Fitting a nanobody to a DUF1488 domain-containing protein

This site on a DUF1488 domain-containing protein poses a mixed chemical problem. Its helices and loops set oily leucine, methionine and phenylalanine side chains beside charged lysine and arginine, so a binder must cover nonpolar surface while leaving each charge access to water or a partner.

The target sequence, possibly one domain of the protein, is: MKSIEFPAGTPRYCAADLTLTCTASVDGTYACYAVTAEALEEHFGARSWRQEDLLQAMETHRGTIEDMARSLFKLTDSHDIVLRSGHFRFGM

The starting binder is a nanobody: QLQLVESGGGLVQAGGSMRLSCAASGTIINYIVGWHRQAPGKQRELVAKIVVGRTNYDDSVKGRFTISRDNTKNTVYLQMNSLKVEDTAVYYCAALNLRPPDYDYWGQGTQVTVSS

Co-folded model of the target and the binder:
Amino acid sequence: MKSIEFPAGTPRYCAADLTLTCTASVDGTYACYAVTAEALEEHFGARSWRQEDLLQAMETHRGTIEDMARSLFKLTDSHDIVLRSGHFRFGM
Amino acid sequence: QLQLVESGGGLVQAGGSMRLSCAASGTIINYIVGWHRQAPGKQRELVAKIVVGRTNYDDSVKGRFTISRDNTKNTVYLQMNSLKVEDTAVYYCAALNLRPPDYDYWGQGTQVTVSS
Repeated sequence: MKSIEFPAGTPRYCAADLTLTCTASVDGTYACYAVTAEALEEHFGARSWRQEDLLQAMETHRGTIEDMARSLFKLTDSHDIVLRSGHFRFGM
Repeated sequence: QLQLVESGGGLVQAGGSMRLSCAASGTIINYIVGWHRQAPGKQRELVAKIVVGRTNYDDSVKGRFTISRDNTKNTVYLQMNSLKVEDTAVYYCAALNLRPPDYDYWGQGTQVTVSS
């Protein structure tokens, strides 16, 4: 059984990728997940793809997004995952 | 680029049965595969999904619908029994890649109409 932790911290915005990135720990080893701007807008009410709107949507729904990241970390061997709209459409 | 083609839809009387098929253009072994539906004026909703031999169903269809897959034919099925008028919708086959990049792919949909 994988041990997955989500340290507190402000997501990092990447304009080139249009993502927010947060750190995680999988079995005590560094990991990270990104969430796409499109997913934040479609599923979490981000007003626009501007950094401030993405951050507000992310922080408002942080627990739900972390639950999805946990599910995907458990299904894959990757320590570097990207959460896209499809993951939320399927309800991982 | 995975392509999905649904078949099997049509008109059926309430209480009847129907089987939908979804043929994939390639292997689906590393995908979550599922059926979504959209009734007129409503949002698209997940009906059933299958991944690594596990299945999940929306509460409104539990006990009536069964999802299955045949990996040798790259095909996913939805067996729908005890159909109700409320099941009337366009049904979409969809697949989500578990290997990066994790894009999802969608069929064009097949109409299911349940008459009373």

Every structure and binding effect described here is computed, not measured. Numbering runs sequentially along each chain, without an antibody scheme, and the CDRs are the nanobody's binding loops. Each round makes swaps in the current lead, the best binder so far.

In the binder, Ile29 of CDR1 has no steady partner, while Leu96 of CDR3 rests against target Gly86, His87 and Phe90. What does I29A+L96I do to binding? It is predicted to weaken it, so the lead stands. No reliable bound arrangement emerges. Moving the side chain's branch at 96 may disturb this particular fit, but the two swaps cannot be separated.

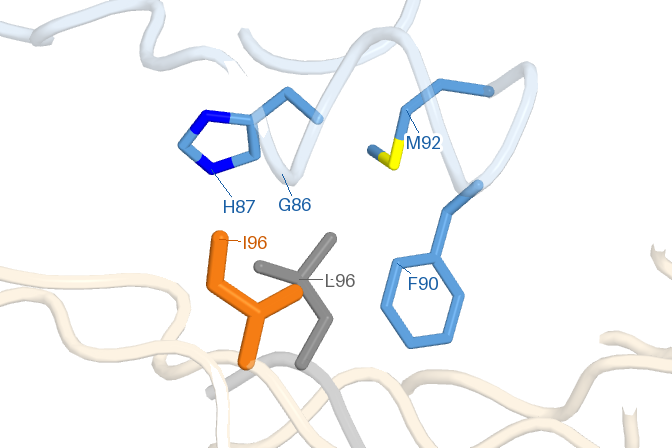
L96I is shown with target Gly86, His87, Phe90 and Met92, with the old side chain gray, the new one orange and target residues blue. Only one of the repeated predictions is pictured each time, with dashes for its possible hydrogen bonds; the description keeps to bonds found in a majority of the models.

Binder Arg54, in CDR2, makes no lasting contact, and Leu98, in CDR3, grazes target Leu72, Leu75 and Thr76. Which way does R54L+L98M shift affinity? Predicted affinity drops steeply, and the pair is discarded. The variant cannot be placed with confidence, and such faint original contacts do not explain the loss.

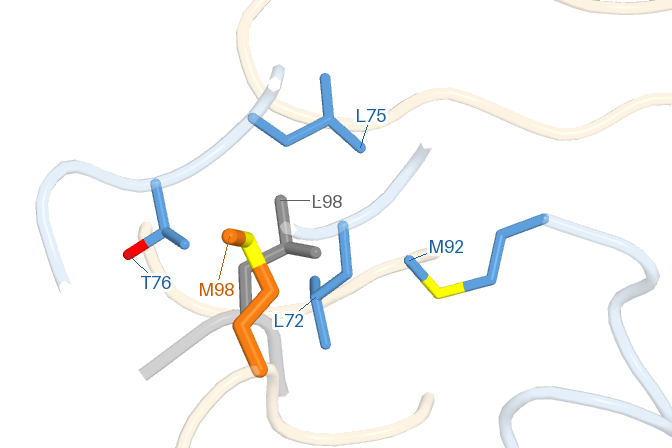
L98M appears beside target Leu72, Leu75, Thr76 and Met92.

In CDR3, Ala94 touches target Phe90, while Asp104 lies against target Gly86 and forms a salt bridge with Arg89. If we make A94F+D104P, do we lose affinity? Yes, computed affinity falls sharply, and the lead is unchanged. The binding geometry becomes uncertain. Phenylalanine could crowd Phe90, while proline removes the charge that pairs with Arg89, so either may be responsible.

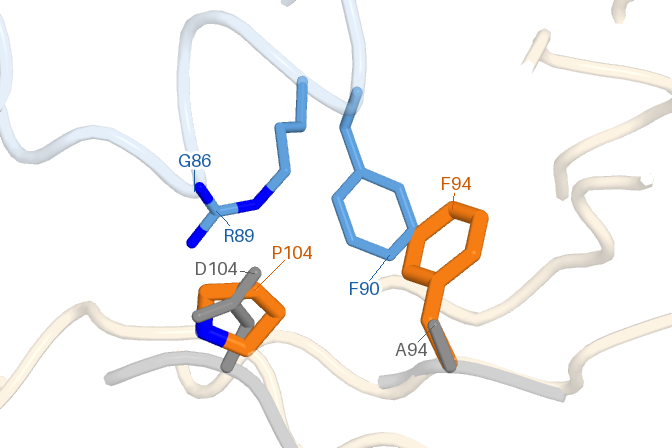
A94F+D104P is laid onto the earlier pose, with target Gly86, Arg89 and Phe90.

Also in CDR3, Asp102 hydrogen-bonds to target His87, and Tyr103 leans on target Arg84. If we introduce D102S+Y103R, should the binder improve? No, expect a decline, so neither swap is kept. No dependable complex results. Serine may be too short to reach His87, or arginine may sit poorly near Arg84 in this arrangement.

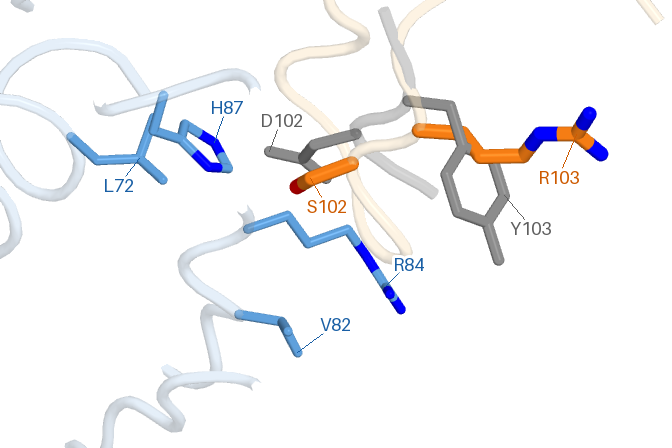
D102S+Y103R is drawn with target Leu72, Val82, Arg84 and His87.

Binder Ile32, in CDR1, contacts target Phe90 and Met92, while binder Leu98 skims target Leu72, Leu75 and Thr76. For I32T+L98I, in which direction does binding move? Modelled binding deteriorates greatly, and the lead stays. The variant has no convincing placement. A smaller, polar threonine plausibly covers Phe90 less well, though the swap at 98 may contribute.

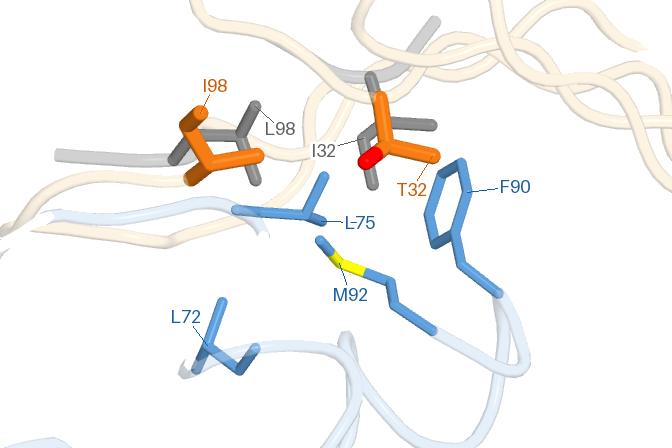
I32T+L98I is shown near target Leu72, Leu75, Phe90 and Met92.

Binder Ala94 meets target Phe90, whereas Pro101, further along CDR3, has no steady partner. What does A94G+P101N do to binding? It weakens predicted binding, and the pair is dropped. New contacts cannot be assigned reliably. Both swaps may loosen CDR3, and glycine also removes the methyl group beside Phe90.

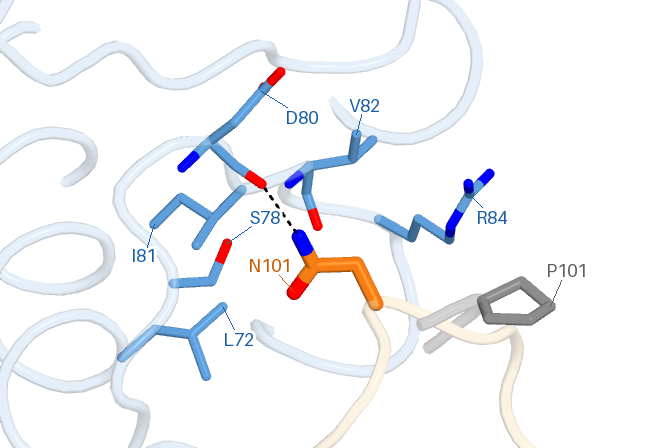
P101N appears with target residues including Leu72, Val82 and Arg84.

Neither Gly53 nor Arg54 in CDR2 touches the target consistently. Which way does G53D+R54L shift affinity? Far downward, by prediction, so the lead holds. No trustworthy pose is found. The local charge goes from positive to negative, but the contacts offer no explanation.

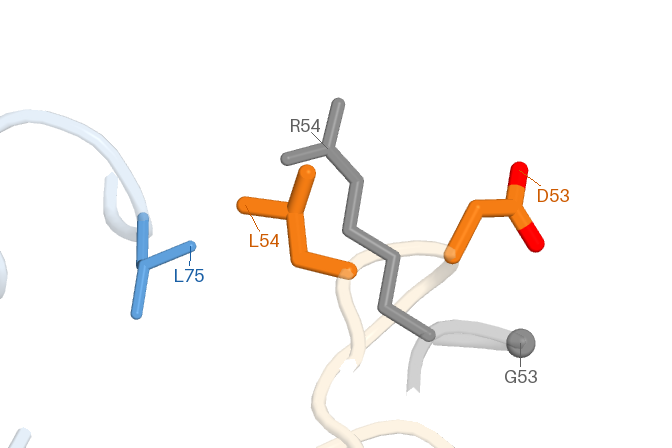
G53D+R54L is drawn with target Leu75.

Binder Leu98 brushes target Leu72, Leu75 and Thr76, while binder Asp104 touches target Gly86 and pairs with Arg89. If we make L98V+D104Q, do we lose affinity? Yes, a large loss is predicted, and the pair is set aside. The pose is unresolved. Neutral glutamine cannot sustain the salt bridge, which would fit the earlier result with proline, although neither round isolates position 104.

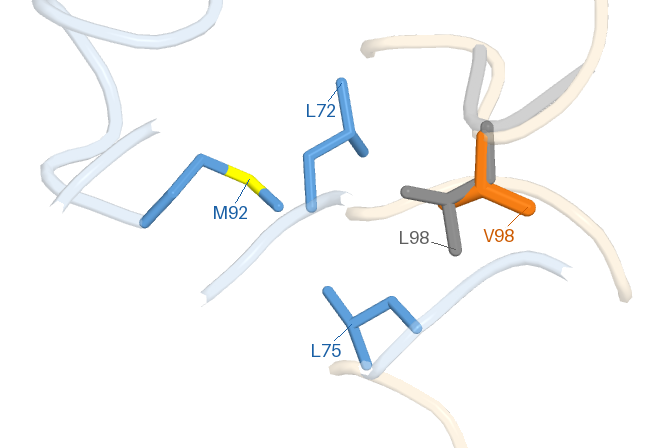
L98V is laid onto the earlier pose, with target Leu72, Leu75 and Met92.

Binder Gly53 has no regular partner, and binder Leu96 lies against target Gly86, His87 and Phe90. If we introduce G53D+L96I, should the binder improve? Yes, a large improvement is expected, and this becomes the current lead.

The nanobody shifts on the target. Its Asp53 forms a salt bridge with target Lys74, and its Ile96 settles against target Arg89 and Phe90. Binder Ile32 trades target Met92 for His87, while binder Leu46 and Val51 gain target Met92 and Met68, respectively. Hydrogen bonds from binder Lys49 to the target's Phe90 backbone and from binder Asp102 to target His87 disappear. Each swap has appeared in a losing pair, so the charge pairing and reshaped packing may work together.

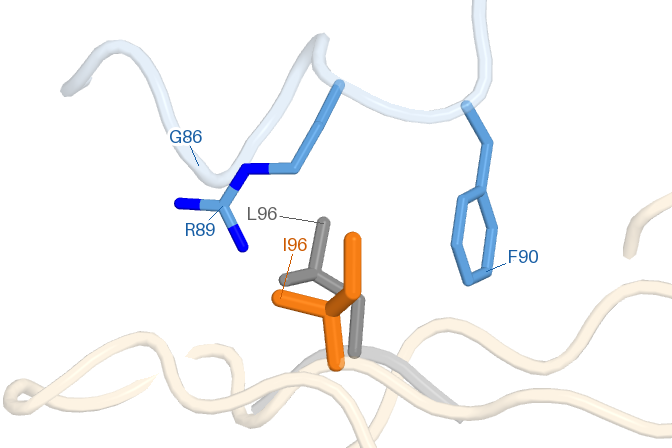
L96I is shown with the old binder laid onto the new pose, beside target Gly86, Arg89 and Phe90.

Asn56 in CDR2 rests on target Met92, and Arg99 in CDR3 just reaches target Arg84. For N56T+R99L, in which direction does binding move? Upward in the prediction, and both swaps carry forward. Thr56 keeps Met92, and Leu99 still only grazes Arg84. Binder Asn30 and Leu98 gain target Leu75 as binder Val52 leaves it, and Leu98 loses a backbone hydrogen bond to target Arg84. Removing a positive charge near Arg84 may help, as may the repacking around Leu75.

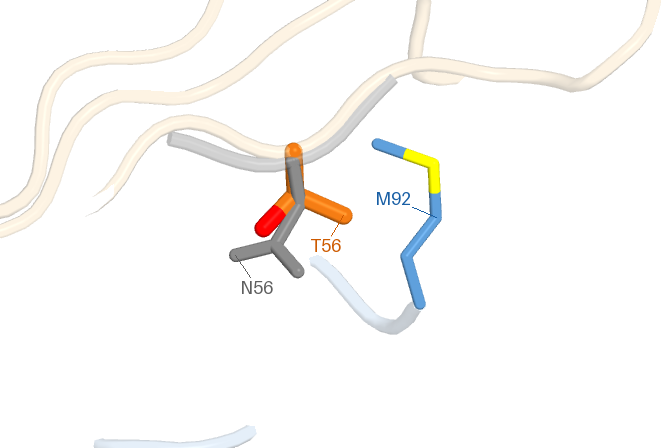
N56T appears beside target Met92.

Binder Arg54 now contacts target Asp67, while binder Leu98 meets target Leu72 and Leu75 and makes a backbone hydrogen bond to His87. What does R54S+L98M do to binding? It strengthens modelled binding, giving a new lead. Ser54 skims target Ser71. Met98 keeps the hydrogen bond and lies against Leu75 and His87. Binder Ile32 gains target Met68 and binder Leu99 gains target Leu75, though binder Asp104 loses packing against target Arg89. Flexible methionine, earlier part of a losing pair, may suit the shifted pose.

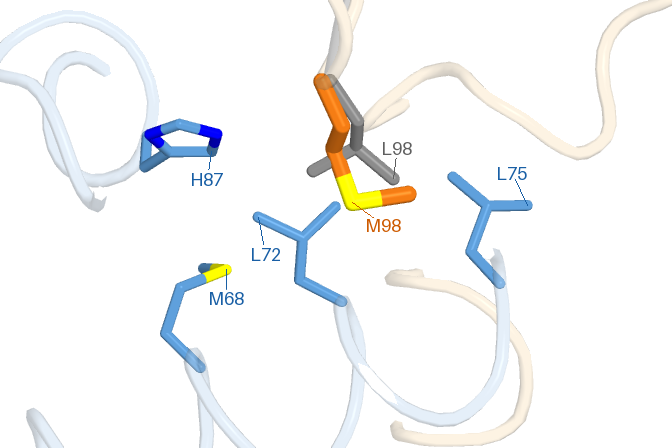
L98M is drawn with target Met68, Leu72, Leu75 and His87.

In CDR1, Asn30 sits against target Leu75, and Gly34 scarcely reaches target Phe90. Which way does N30T+G34R shift affinity? Computed affinity drops sharply, and the lead stays. Thr30 keeps Leu75, Arg34 presses on Phe90, and binder Lys49 regains its bond to the Phe90 backbone. However, binder Ile32 loses target Met68, His87 and Phe90, suggesting that the bulky arginine displaces a better nonpolar partner.

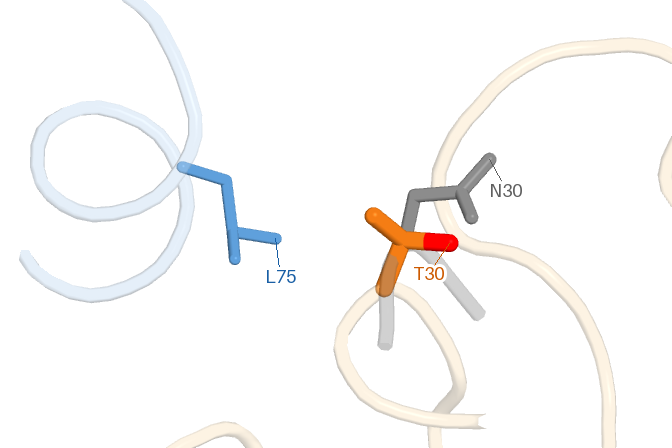
N30T is shown beside target Leu75.

Binder Asn30 touches target Leu75, and Val52 in CDR2 touches target Ser71. If we make N30A+V52I, do we lose affinity? No, predicted affinity is about the same, and the lead is retained. Ala30 still meets Leu75, while Ile52 spans target Ser71, Lys74 and Leu75. Both positions seem tolerant, and broader contact need not bring a gain.

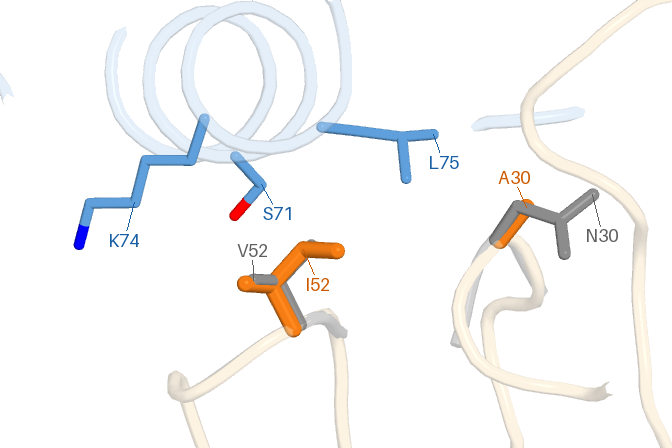
N30A+V52I appears with target Ser71, Lys74 and Leu75.

Binder Ile96 rests against target Arg89 and Phe90, and binder Leu99 against target Leu75. If we introduce I96D+L99N, should the binder improve? No, expect a steep decline, so both swaps are dropped. The complex cannot be modelled confidently. Polar groups are costly to pull from water and probably make poor partners for Phe90 and Leu75.

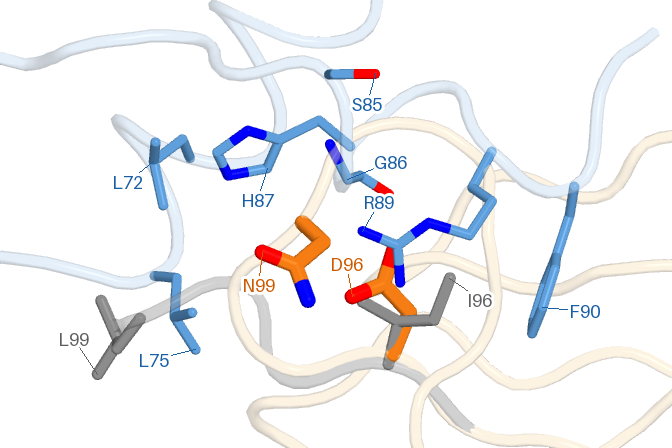
I96D+L99N is laid onto the earlier pose, with target residues including Leu75, Arg89 and Phe90.

Binder Val52 contacts target Ser71, and binder Ala94 contacts target Phe90. For V52L+A94E, in which direction does binding move? Predicted binding deteriorates greatly, and the lead stands. Leu52 reaches the same target residues as the tolerated isoleucine. Glu94 and binder Lys49 meet Phe90, while framework His36 loses it. A larger, charged group beside that ring is the likelier cause.

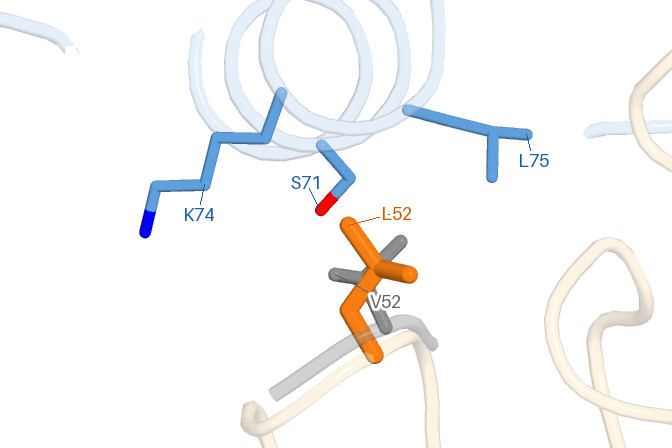
V52L is drawn with target Ser71, Lys74 and Leu75.

Binder Ile29 and Ser54 lightly touch target Leu75 and Ser71, respectively. What does I29A+S54L do to binding? Nothing notable is predicted, and the lead is unchanged. Ala29 still grazes Leu75, Leu54 meets target Asp67, and binder Val52 gains target Lys74. Both new residues appeared in early losing pairs, so their effects probably depend on context.

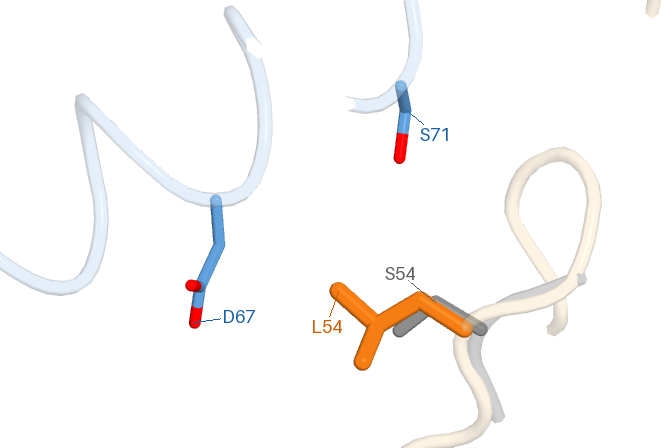
S54L is shown with target Asp67 and Ser71.

In CDR3, Pro100 brushes target Arg84, and Tyr103 brushes target Arg89. Which way does P100N+Y103R shift affinity? Computed affinity rises, and the variant becomes the current lead. Asn100 has no steady partner, and Arg103 only skims Arg89. Binder Pro101 gains target Arg84 and Gly86, binder Val52 gains target Lys74, and binder Met98 loses packing against target His87. The benefit may be indirect, through a reshaped CDR3.

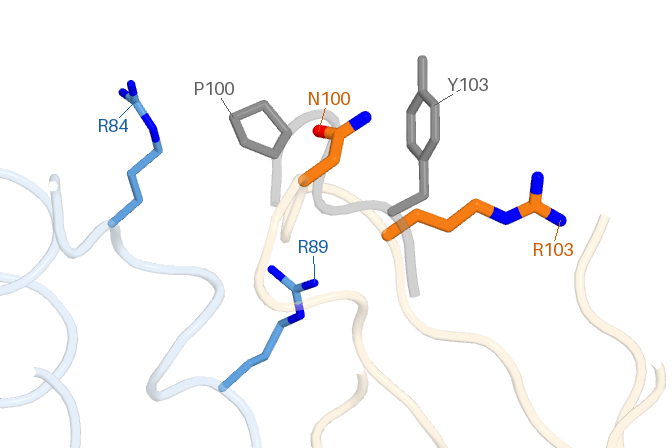
P100N+Y103R appears with target Arg84 and Arg89.

Val33 in CDR1 grazes target Phe90, while binder Ile96 lies against target Arg89 and Phe90. If we make V33F+I96Q, do we lose affinity? Yes, predicted affinity falls steeply, and the pair is rejected. Phe33 remains peripheral. Gln96 keeps Phe90 and hydrogen-bonds to the target's Gly86 backbone, but binder Ile32 loses target His87. As with aspartate, polarity at 96 seems costly, although neither swap is tested alone.

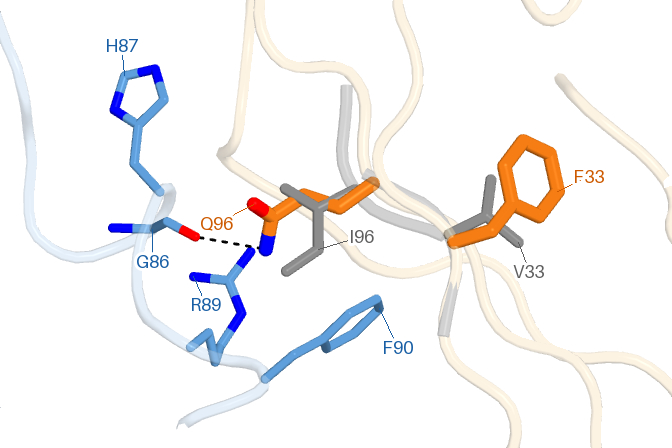
V33F+I96Q is drawn with target Gly86, His87, Arg89 and Phe90.

The best design overall carries G53D+R54S+N56T+L96I+L98M+R99L+P100N+Y103R. Its interface is modelled with confidence, and it is predicted to bind far better than the start.

Its sequence is: QLQLVESGGGLVQAGGSMRLSCAASGTIINYIVGWHRQAPGKQRELVAKIVVDSTTYDDSVKGRFTISRDNTKNTVYLQMNSLKVEDTAVYYCAAINMLNPDRDYWGQGTQVTVSS

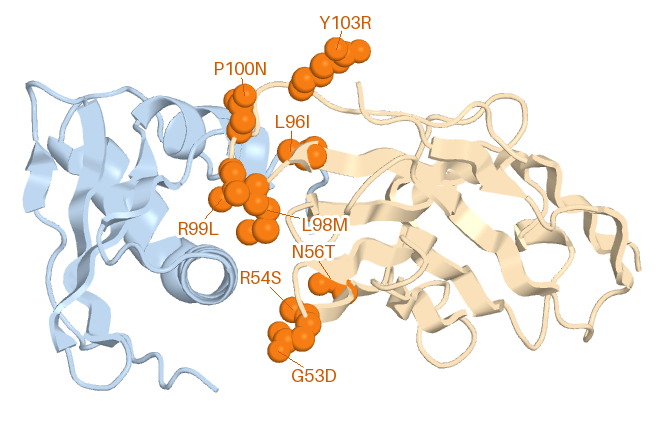
The whole final complex shows the target in pale blue, the binder in pale orange and the changed side chains as orange spheres.

The predictions favor a snug, largely nonpolar enclosure for target Phe90, built from binder Ile32, His36, Leu46, Ala94 and Ile96. They also favor hydrophobic cover for the target helix, with binder Val51 on Met68 and binder Val52 and Met98 on Leu75. Binder aspartates at 53 and 104 pair with target Lys74 and Arg89. Along the target's loops, binder Lys49 bonds to the Gly91 backbone, binder Thr56 covers Met92, and binder Pro101 meets Arg84.

Binder positions 29, 30, 52 and 54 appear more forgiving in the shifted pose. Although every swap comes paired with another, the predictions argue against bulk or charge at 34 and 94, polar side chains at 32 and 96, and removing the acid at 104.